# Substitutions in a minibinder against a DUF306 protein

The target was a DUF306 domain-containing protein from Rhodobacterales.

Target sequence: MKWIFALLLPVAACAGDETLTAYAPTGVTFSLSEIDDAPFNALTTITLEPGGTFNGRAPCNSFSGNITVPYPWFATGRIAATRRACDGLREEQDFFATLSEMTLSEWSGDLLILSNDAGRQMVFTAQE

Starting binder: SEEERREYEEKLRIVLAALRETWEASEAGTLPPETIRTRRRALAAIHHAVHIKLYFIRLAARQ

A model of the two together, with the target as the first chain:
Amino acid sequence: MKWIFALLLPVAACAGDETLTAYAPTGVTFSLSEIDDAPFNALTTITLEPGGTFNGRAPCNSFSGNITVPYPWFATGRIAATRRACDGLREEQDFFATLSEMTLSEWSGDLLILSNDAGRQMVFTAQE
Amino acid sequence: SEEERREYEEKLRIVLAALRETWEASEAGTLPPETIRTRRRALAAIHHAVHIKLYFIRLAARQ
């Protein structure tokens, strides 16, 4: 009888991830289209992965990190990135700084939307 | 419209407050995990609808 409840525990183990990655598409690459209603002019992507993690390409570097709070809230933990310099480094610094300021998340179809109480917003669009 | 924008901003505030209460209950361990998950899913569906509508209301206002 206890083993019947063990078959239900896989759902409970998955419920340990209550971050954005439990609700929004995972394994989908989102490209950063806008910050604060202005086009973001450097190629930047983020992919959500099961278990509250993310990875992607910033303008100069690859990166990975994790989401530390439950959906719809957003907060990153430590972000690990490679350390290359390139012409897009200013945009990369803006990207990481802005990402670390985001406190709310949402998605709709092809859109991933991050925002905060200061009125800052990042809009990502899914790659085809 | 400005009135519609304000209406959806209030709806968003209300659903986020409920989601925060659910988060606090989860942290406190005062409700079963399955109850927390069910409540979060129901509130998440409401949040999704409200947030996306508000996003498009604001987007239209940029024009």
């Amino acid at each position: 009888m206890k083993w019947i409840f063990a078959l239900l525990l896989p759902v409970a183990a998955c419920a340990g991830d209550e971050t954005l990655t439990a609700y929004a598409p995972t394994g989908v690459t989102f490209s950063l289209s806008e910050i604060d209603d202005a086009p973001f002019n450097a190629l930047t992507t983020i992919t959500l992965e099961p278990g509250g993690t993310f990875n992607g390409r910033a303008p100069c570097n690859s990166f990975s990190g994790n989401i530390t709070v439950p959906y719809p809230w957003f907060a990153t933990g430590r972000i690990a990135a490679t350390r290359r310099a390139c012409d897009g480094l200013r945009e990369e610094q803006d990207f990481f700084a802005t990402l670390s300021e985001m406190t709310l998340s949402e998605w709709s179809g092809d859109l991933l939307i991050l925002s905060n109480d200061a009125g800052r917003q990042m809009v990502f669009t899914a790659q085809e | 419209s400005e009135e519609e924008r304000r209406e959806y901003e209030e709806k968003l505030r209300i659903v986020l407050a409920a989601l925060r209460e659910t988060w606090e209950a989860s942290e406190a361990g005062t409700l079963p995990p399955e109850t927390i998950r069910t409540r979060r899913r129901a509130l998440a569906a409401i949040h999704h609808a409200v947030h996306i509508k508000l996003y498009f209301i604001r987007l239209a206002a940029r024009q």

None of these binders was made or tested, so every structure and outcome here was computed rather than measured.

## Step 1: H51→L

In the H51→L variant, the binder's predicted hold on the target was stronger. On the binder's second helix, histidine had rested against target L104 and E106, while leucine touched only E106. Binder R37 reached target E18 and binder H47 met target Y71, although binder H47 and H48 lost their hydrogen bonds to E106. These mixed changes did not clearly explain the gain. The variant became the best design so far.

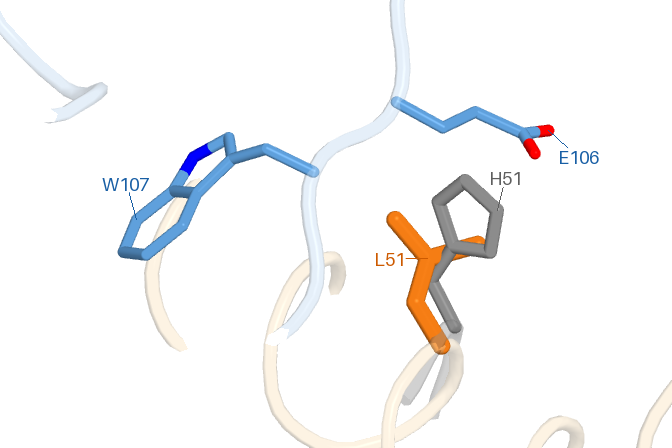
H51→L beside target E106 and W107, with the old side chain gray, the new one orange and target residues blue. These views use one predicted model apiece and draw its polar contacts as dashes; some don't hold up in repeat predictions, and the text doesn't count them.

## Step 2: R37→Y

Put simply, R37→Y was predicted to make the binder stick far less tightly. This second-helix arginine had lain against target E18, and with tyrosine the binder could not be placed reliably. Losing a positive charge beside the glutamate may have contributed. R37 stayed.

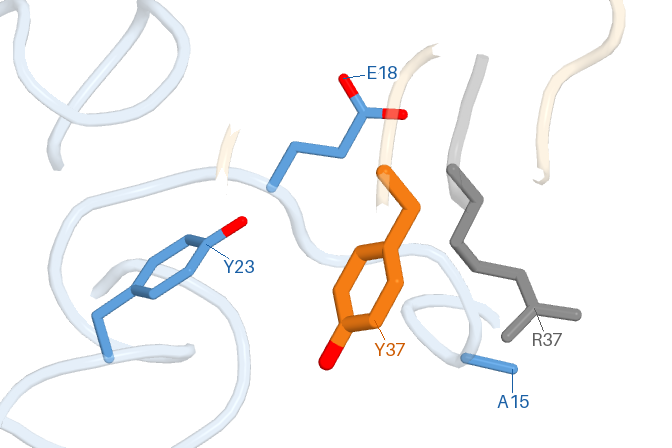
R37→Y with target A15, E18 and Y23.

## Step 3: L12→F, R37→I and R40→G

L12→F, R37→I and R40→G were made together, and the computed outcome was a decline in binding. Binder R40 had formed a salt bridge with target E18 and touched Y23 and P70, whereas glycine only grazed P72 and W73 in a shifted pose. Binder I37 scarcely reached E18, and F12 lost the leucine's faint contact with target E106. The missing salt bridge was a plausible cause, but the effects could not be separated. None was kept.

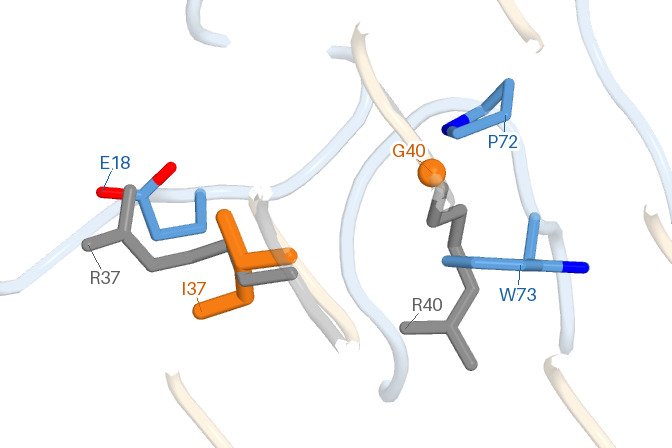
R40→G and R37→I with target E18, P72 and W73.

## Step 4: R40→N

With R40→N, the modelled hold on the target was far weaker. Short, neutral asparagine found no lasting partner where arginine had reached target E18, Y23 and P70. The binder shifted, and its H48 regained a hydrogen bond to target E106, apparently too little to replace the arginine's reach and charge. R40 stayed.

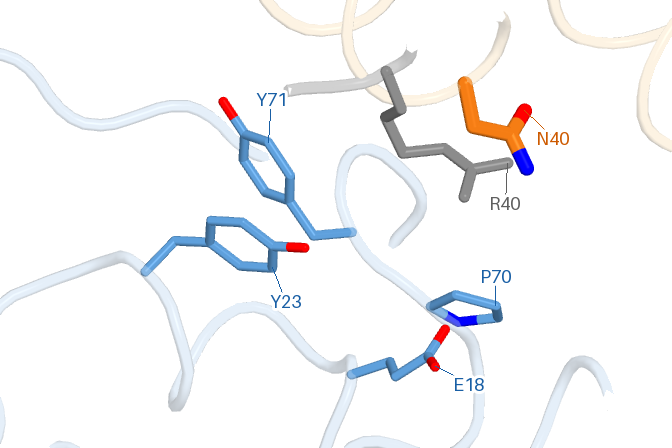
R40→N with target E18, Y23, P70 and Y71.

## Step 5: H47→W

H47→W made the binder stick far less tightly in the prediction. Tryptophan preserved this second-helix histidine's hydrogen bond to target Y71 and its contact with P72, and also reached L104 and E106. Binder R40 lost touch with target Y23. The larger ring may have fitted awkwardly, but the contacts did not explain so large a drop. H47 was retained.

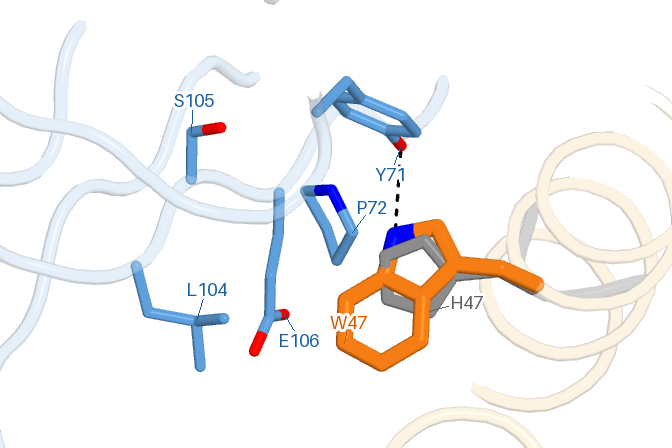
H47→W with target Y71, P72, L104 and E106.

## Step 6: R20→P

The binder received R20→P, and predicted binding declined. Arginine on the first helix had leaned on target W73, while proline made no stable contact. The pose moved, separating binder L19 from target P72 and binder W23 from target P70. Proline cannot donate a backbone hydrogen bond, so it may also have disturbed the helix here. It was discarded.

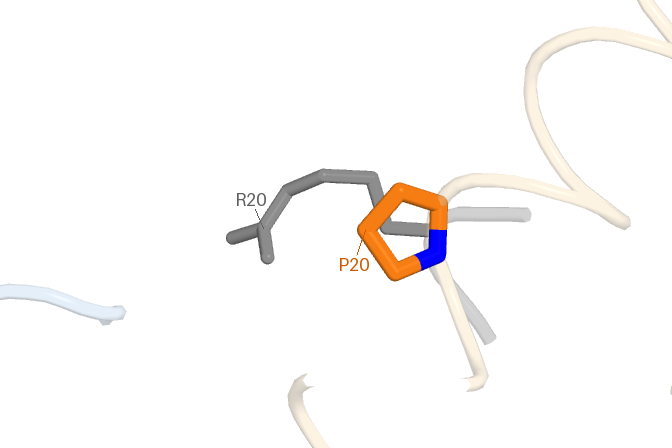
R20→P, with no target residue near enough to be drawn.

## Step 7: L51→V

In the L51→V variant, the computed hold was weaker. Valine still touched target E106, but the binder shifted. Its H47 and H48 formed hydrogen bonds with E106, while its R40 no longer nestled against target E18 and Y23. Valine is shorter than leucine and less comfortable in a helix, and either property could have mattered. L51 remained.

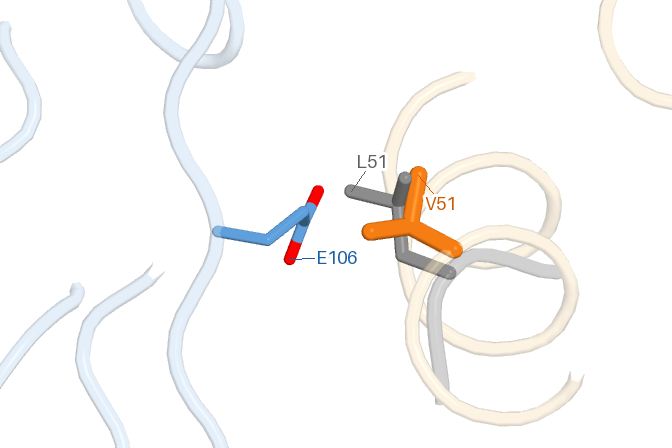
L51→V beside target E106.

## Step 8: L19→W

L19→W was expected to make the binder stick far less tightly. This first-helix leucine had touched target P72, and tryptophan spread across Y23, Y71, P72 and W73. Meanwhile, binder R40 lost target Y23 and P70, and binder R37 lost target E18. The bulky ring seemed to win its contacts at the arginines' expense, and it was dropped.

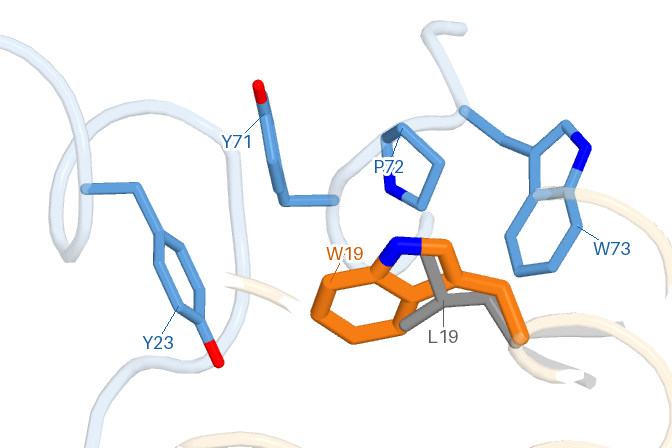
L19→W with target Y23, Y71, P72 and W73.

## Step 9: R40→H

R40→H was introduced, and the predicted outcome was a steep decline. No dependable pose emerged. Histidine is shorter than arginine and usually neutral, so it was probably a poor replacement in the salt bridge to target E18. R40 stayed.

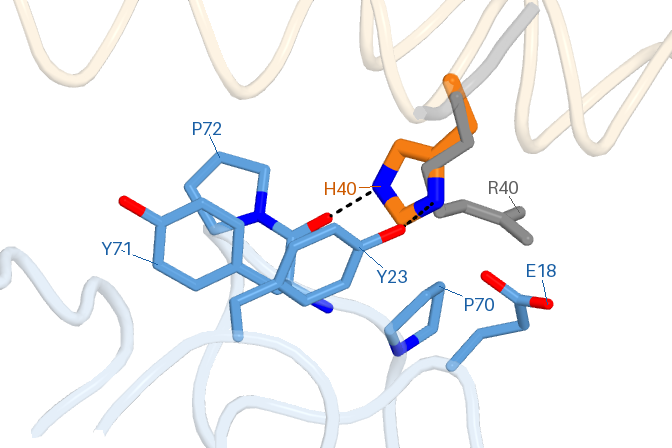
R40→H with target E18, Y23 and P70 to P72.

## Step 10: L19→I, R20→V and H47→I

With L19→I, R20→V and H47→I together, the predicted hold was far weaker. The original residues had engaged the target's Y71, P72 and W73 loop, but the variant's placement was too uncertain to assign contacts. Isoleucine's side chain could not reproduce the histidine's hydrogen bond to Y71, though no single substitution could be blamed. All were set aside.

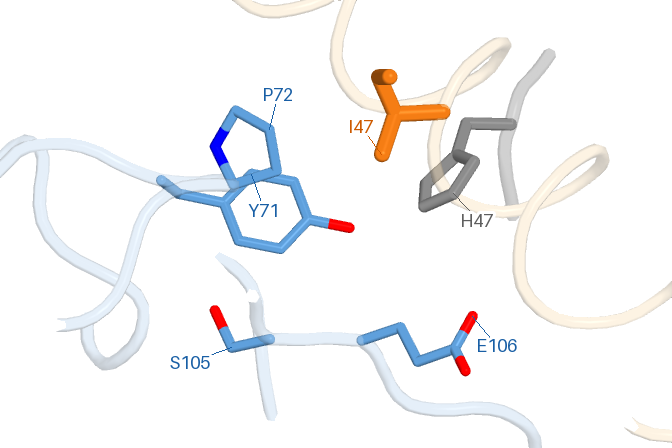
H47→I with target Y71, P72, S105 and E106.

## Step 11: R40→Y

Put simply, R40→Y made the modelled binder stick far less tightly, and left it without a trustworthy pose. Tyrosine offered bulk but no positive charge for target E18, suggesting that size alone could not do the arginine's job. The H51→L variant remained the best design so far.

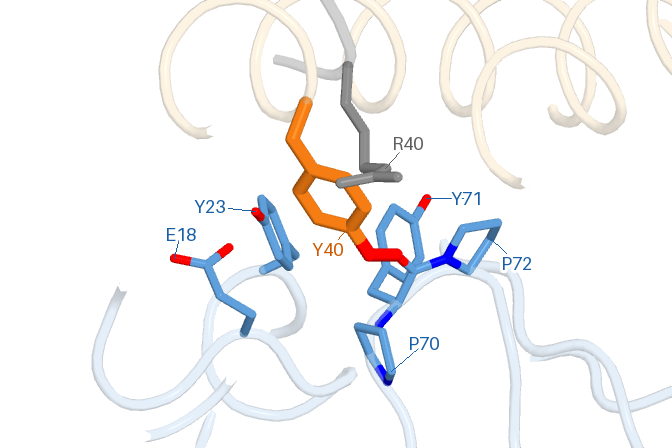
R40→Y with target E18, Y23 and P70 to P72.

## Step 12: H48→K

H48→K was made on the second helix, and the computed outcome was a large improvement. Histidine had rested against target W107. Lysine kept that contact, added a hydrogen bond to the W107 backbone and formed a salt bridge with target E106. Its flexible chain and charged tip likely suited this acidic spot on the strand.

The pose also shifted. Binder R20 left target W73 for a salt bridge with D117, binder R40 hydrogen-bonded to the backbone of target Y71, and binder R37 left target E18. This became the best design so far.

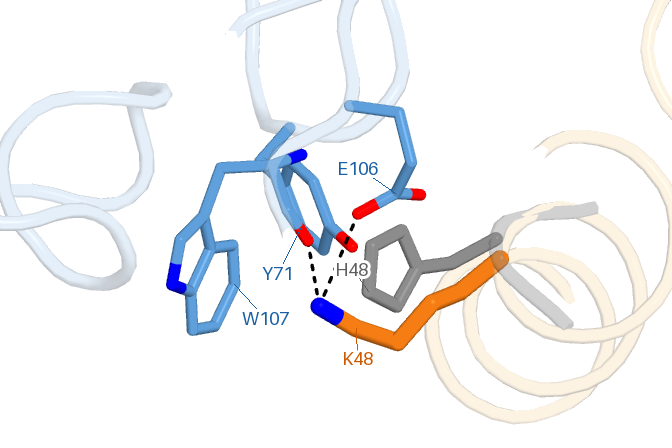
H48→K with target Y71, E106 and W107.

## Step 13: L16→Q, W23→R and A49→P

In the variant carrying L16→Q, W23→R and A49→P, the predicted hold was stronger. On the binder's first helix, Q16 touched target L104 as leucine had. Binder R23 preserved the tryptophan's contacts with target V69 and W73 and added a hydrogen bond to the T103 backbone. Binder position 49 had no lasting target contact before or after. The new hydrogen bond may have helped, but its effect was not isolated. All three substitutions were carried forward.

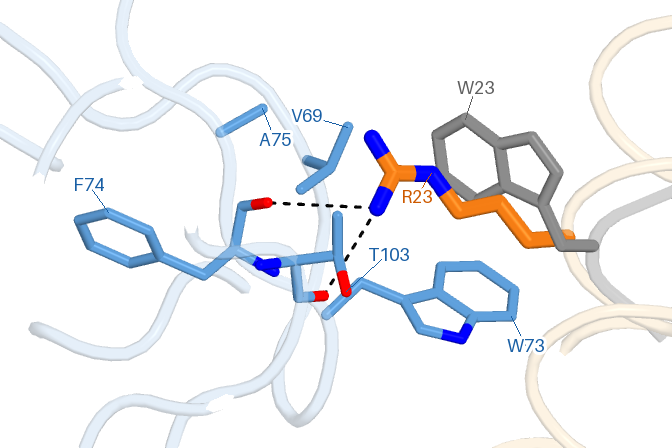
W23→R with target V69, W73 and T103.

## Step 14: R40→N

Applied to the updated binder, R40→N was predicted to make it stick less tightly. Asparagine touched target P72 and W73 but lacked the arginine's salt bridge to E18 and hydrogen bond to the Y71 backbone. As in step 4, length and charge appeared to matter, and R40 stayed.

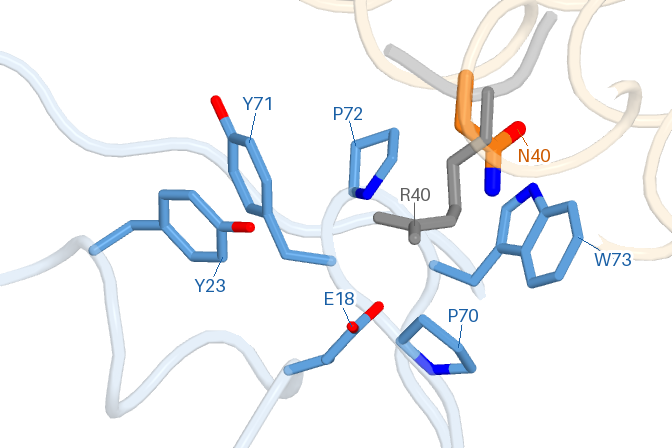
R40→N with target E18, Y23 and P70 to W73.

## Step 15: Q16→S, R23→F and I52→L

Q16→S, R23→F and I52→L were introduced together, with essentially no change in computed binding. Binder S16 only brushed target L104 and D117, and binder L52 met target S108 as isoleucine had. Binder F23 stayed against target V69 and W73 without the bond to T103, hinting that this bond was dispensable, unless the other changes compensated. The set was not adopted.

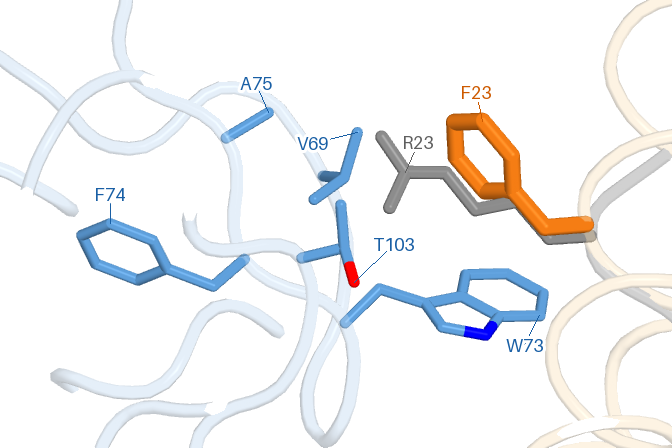
R23→F with target V69, W73 and T103.

## Step 16: R41→V

In the R41→V variant, the predicted hold was about the same. Valine gave up this second-helix arginine's salt bridge to target E18 and found no other partner. Binder R40 also paired with E18, which may have made R41 redundant. The best design so far was unchanged.

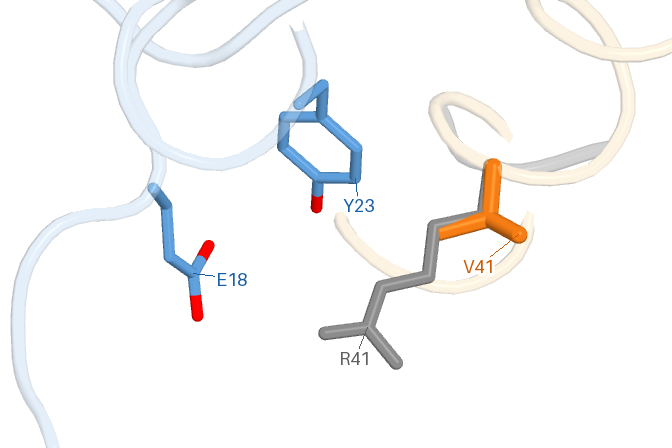
R41→V with target E18 and Y23.

## Step 17: S26→Q

S26→Q left the modelled binder sticking much as before. Serine on the first helix had just skimmed target W73, and the longer glutamine settled against it. Other binder residues already touched that ring, perhaps leaving little to gain. S26 stayed.

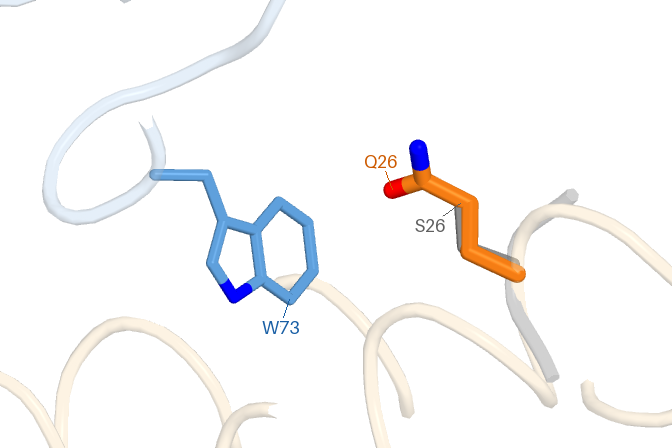
S26→Q beside target W73.

## Step 18: T22→L

The first helix received T22→L, and the outcome for predicted binding was no real change. Both side chains lay against target W73, so a more hydrophobic partner apparently added little. T22 was retained.

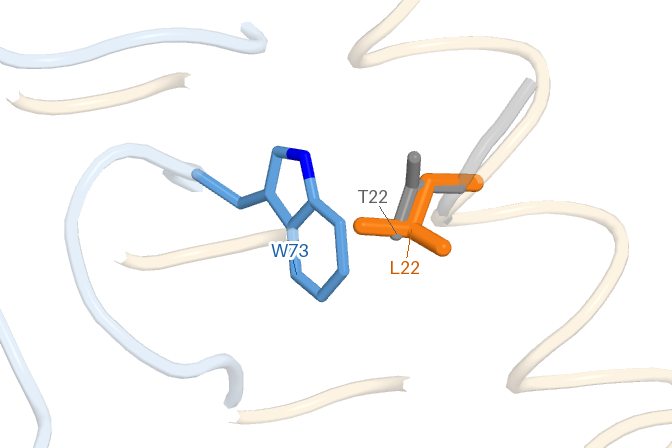
T22→L beside target W73.

## Step 19: I52→M

With I52→M, the computed hold was essentially unchanged. Methionine kept the isoleucine's contact with target S108 and extended to L111 and I113. The cost of ordering a more flexible chain may have offset the extra hydrophobic contact. I52 stayed.

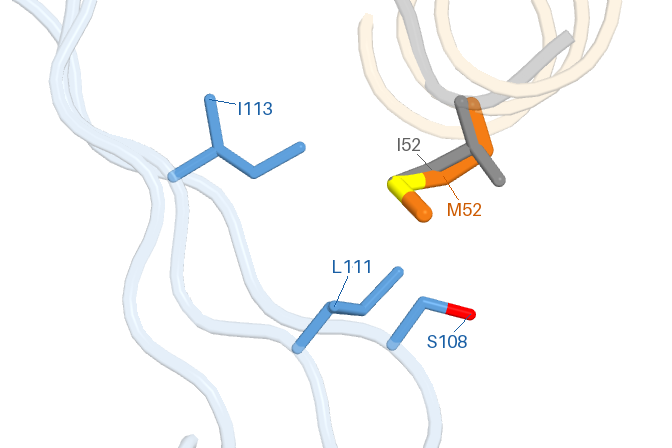
I52→M with target S108, L111 and I113.

## The resulting design

The best design overall came from step 13 and carried L16→Q, W23→R, H48→K, A49→P and H51→L. It was predicted to bind far better than the starting binder, and its interface was modelled with confidence.

Final binder: SEEERREYEEKLRIVQAALRETREASEAGTLPPETIRTRRRALAAIHKPVLIKLYFIRLAARQ

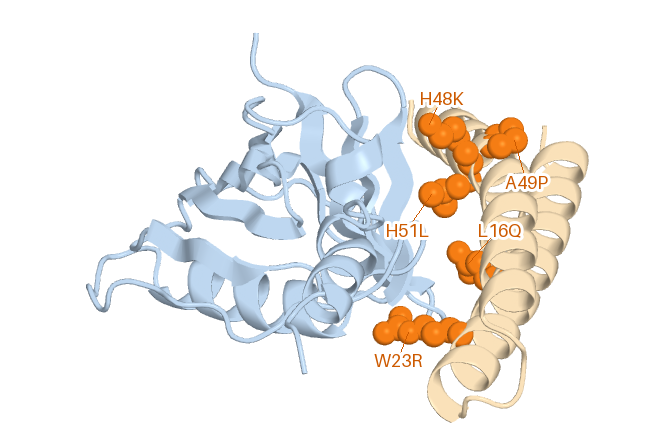
The whole final complex, with the target pale blue, the binder pale orange and the side chains that differ from the start as orange spheres.

## What this target wants from a binder

The predictions favored long, positively charged side chains facing the target's E18 and E106. Binder R40 paired with E18 while lying along the target's P70 to W73 loop, and every variant that replaced it fared worse. Binder K48 paired with E106 and hydrogen-bonded to the target's W107 backbone. Nearby, binder position 51 did better with leucine than with histidine or valine.

In the final model, binder Y55 and F56 also covered a hydrophobic patch around target L111, and binder R62 formed salt bridges with target E34 and D37, though these positions were never varied. Binder R20 paired with target D117.

The predictions argued against tryptophan at binder positions 19 and 47, tyrosine at 37 and proline at 20. Binder positions 16, 22, 23, 26, 41 and 52 tolerated the alternatives tried. Added contact alone brought no predicted benefit, and the favored designs combined well-placed charges with moderately sized side chains, such as binder L19 and H47, around them.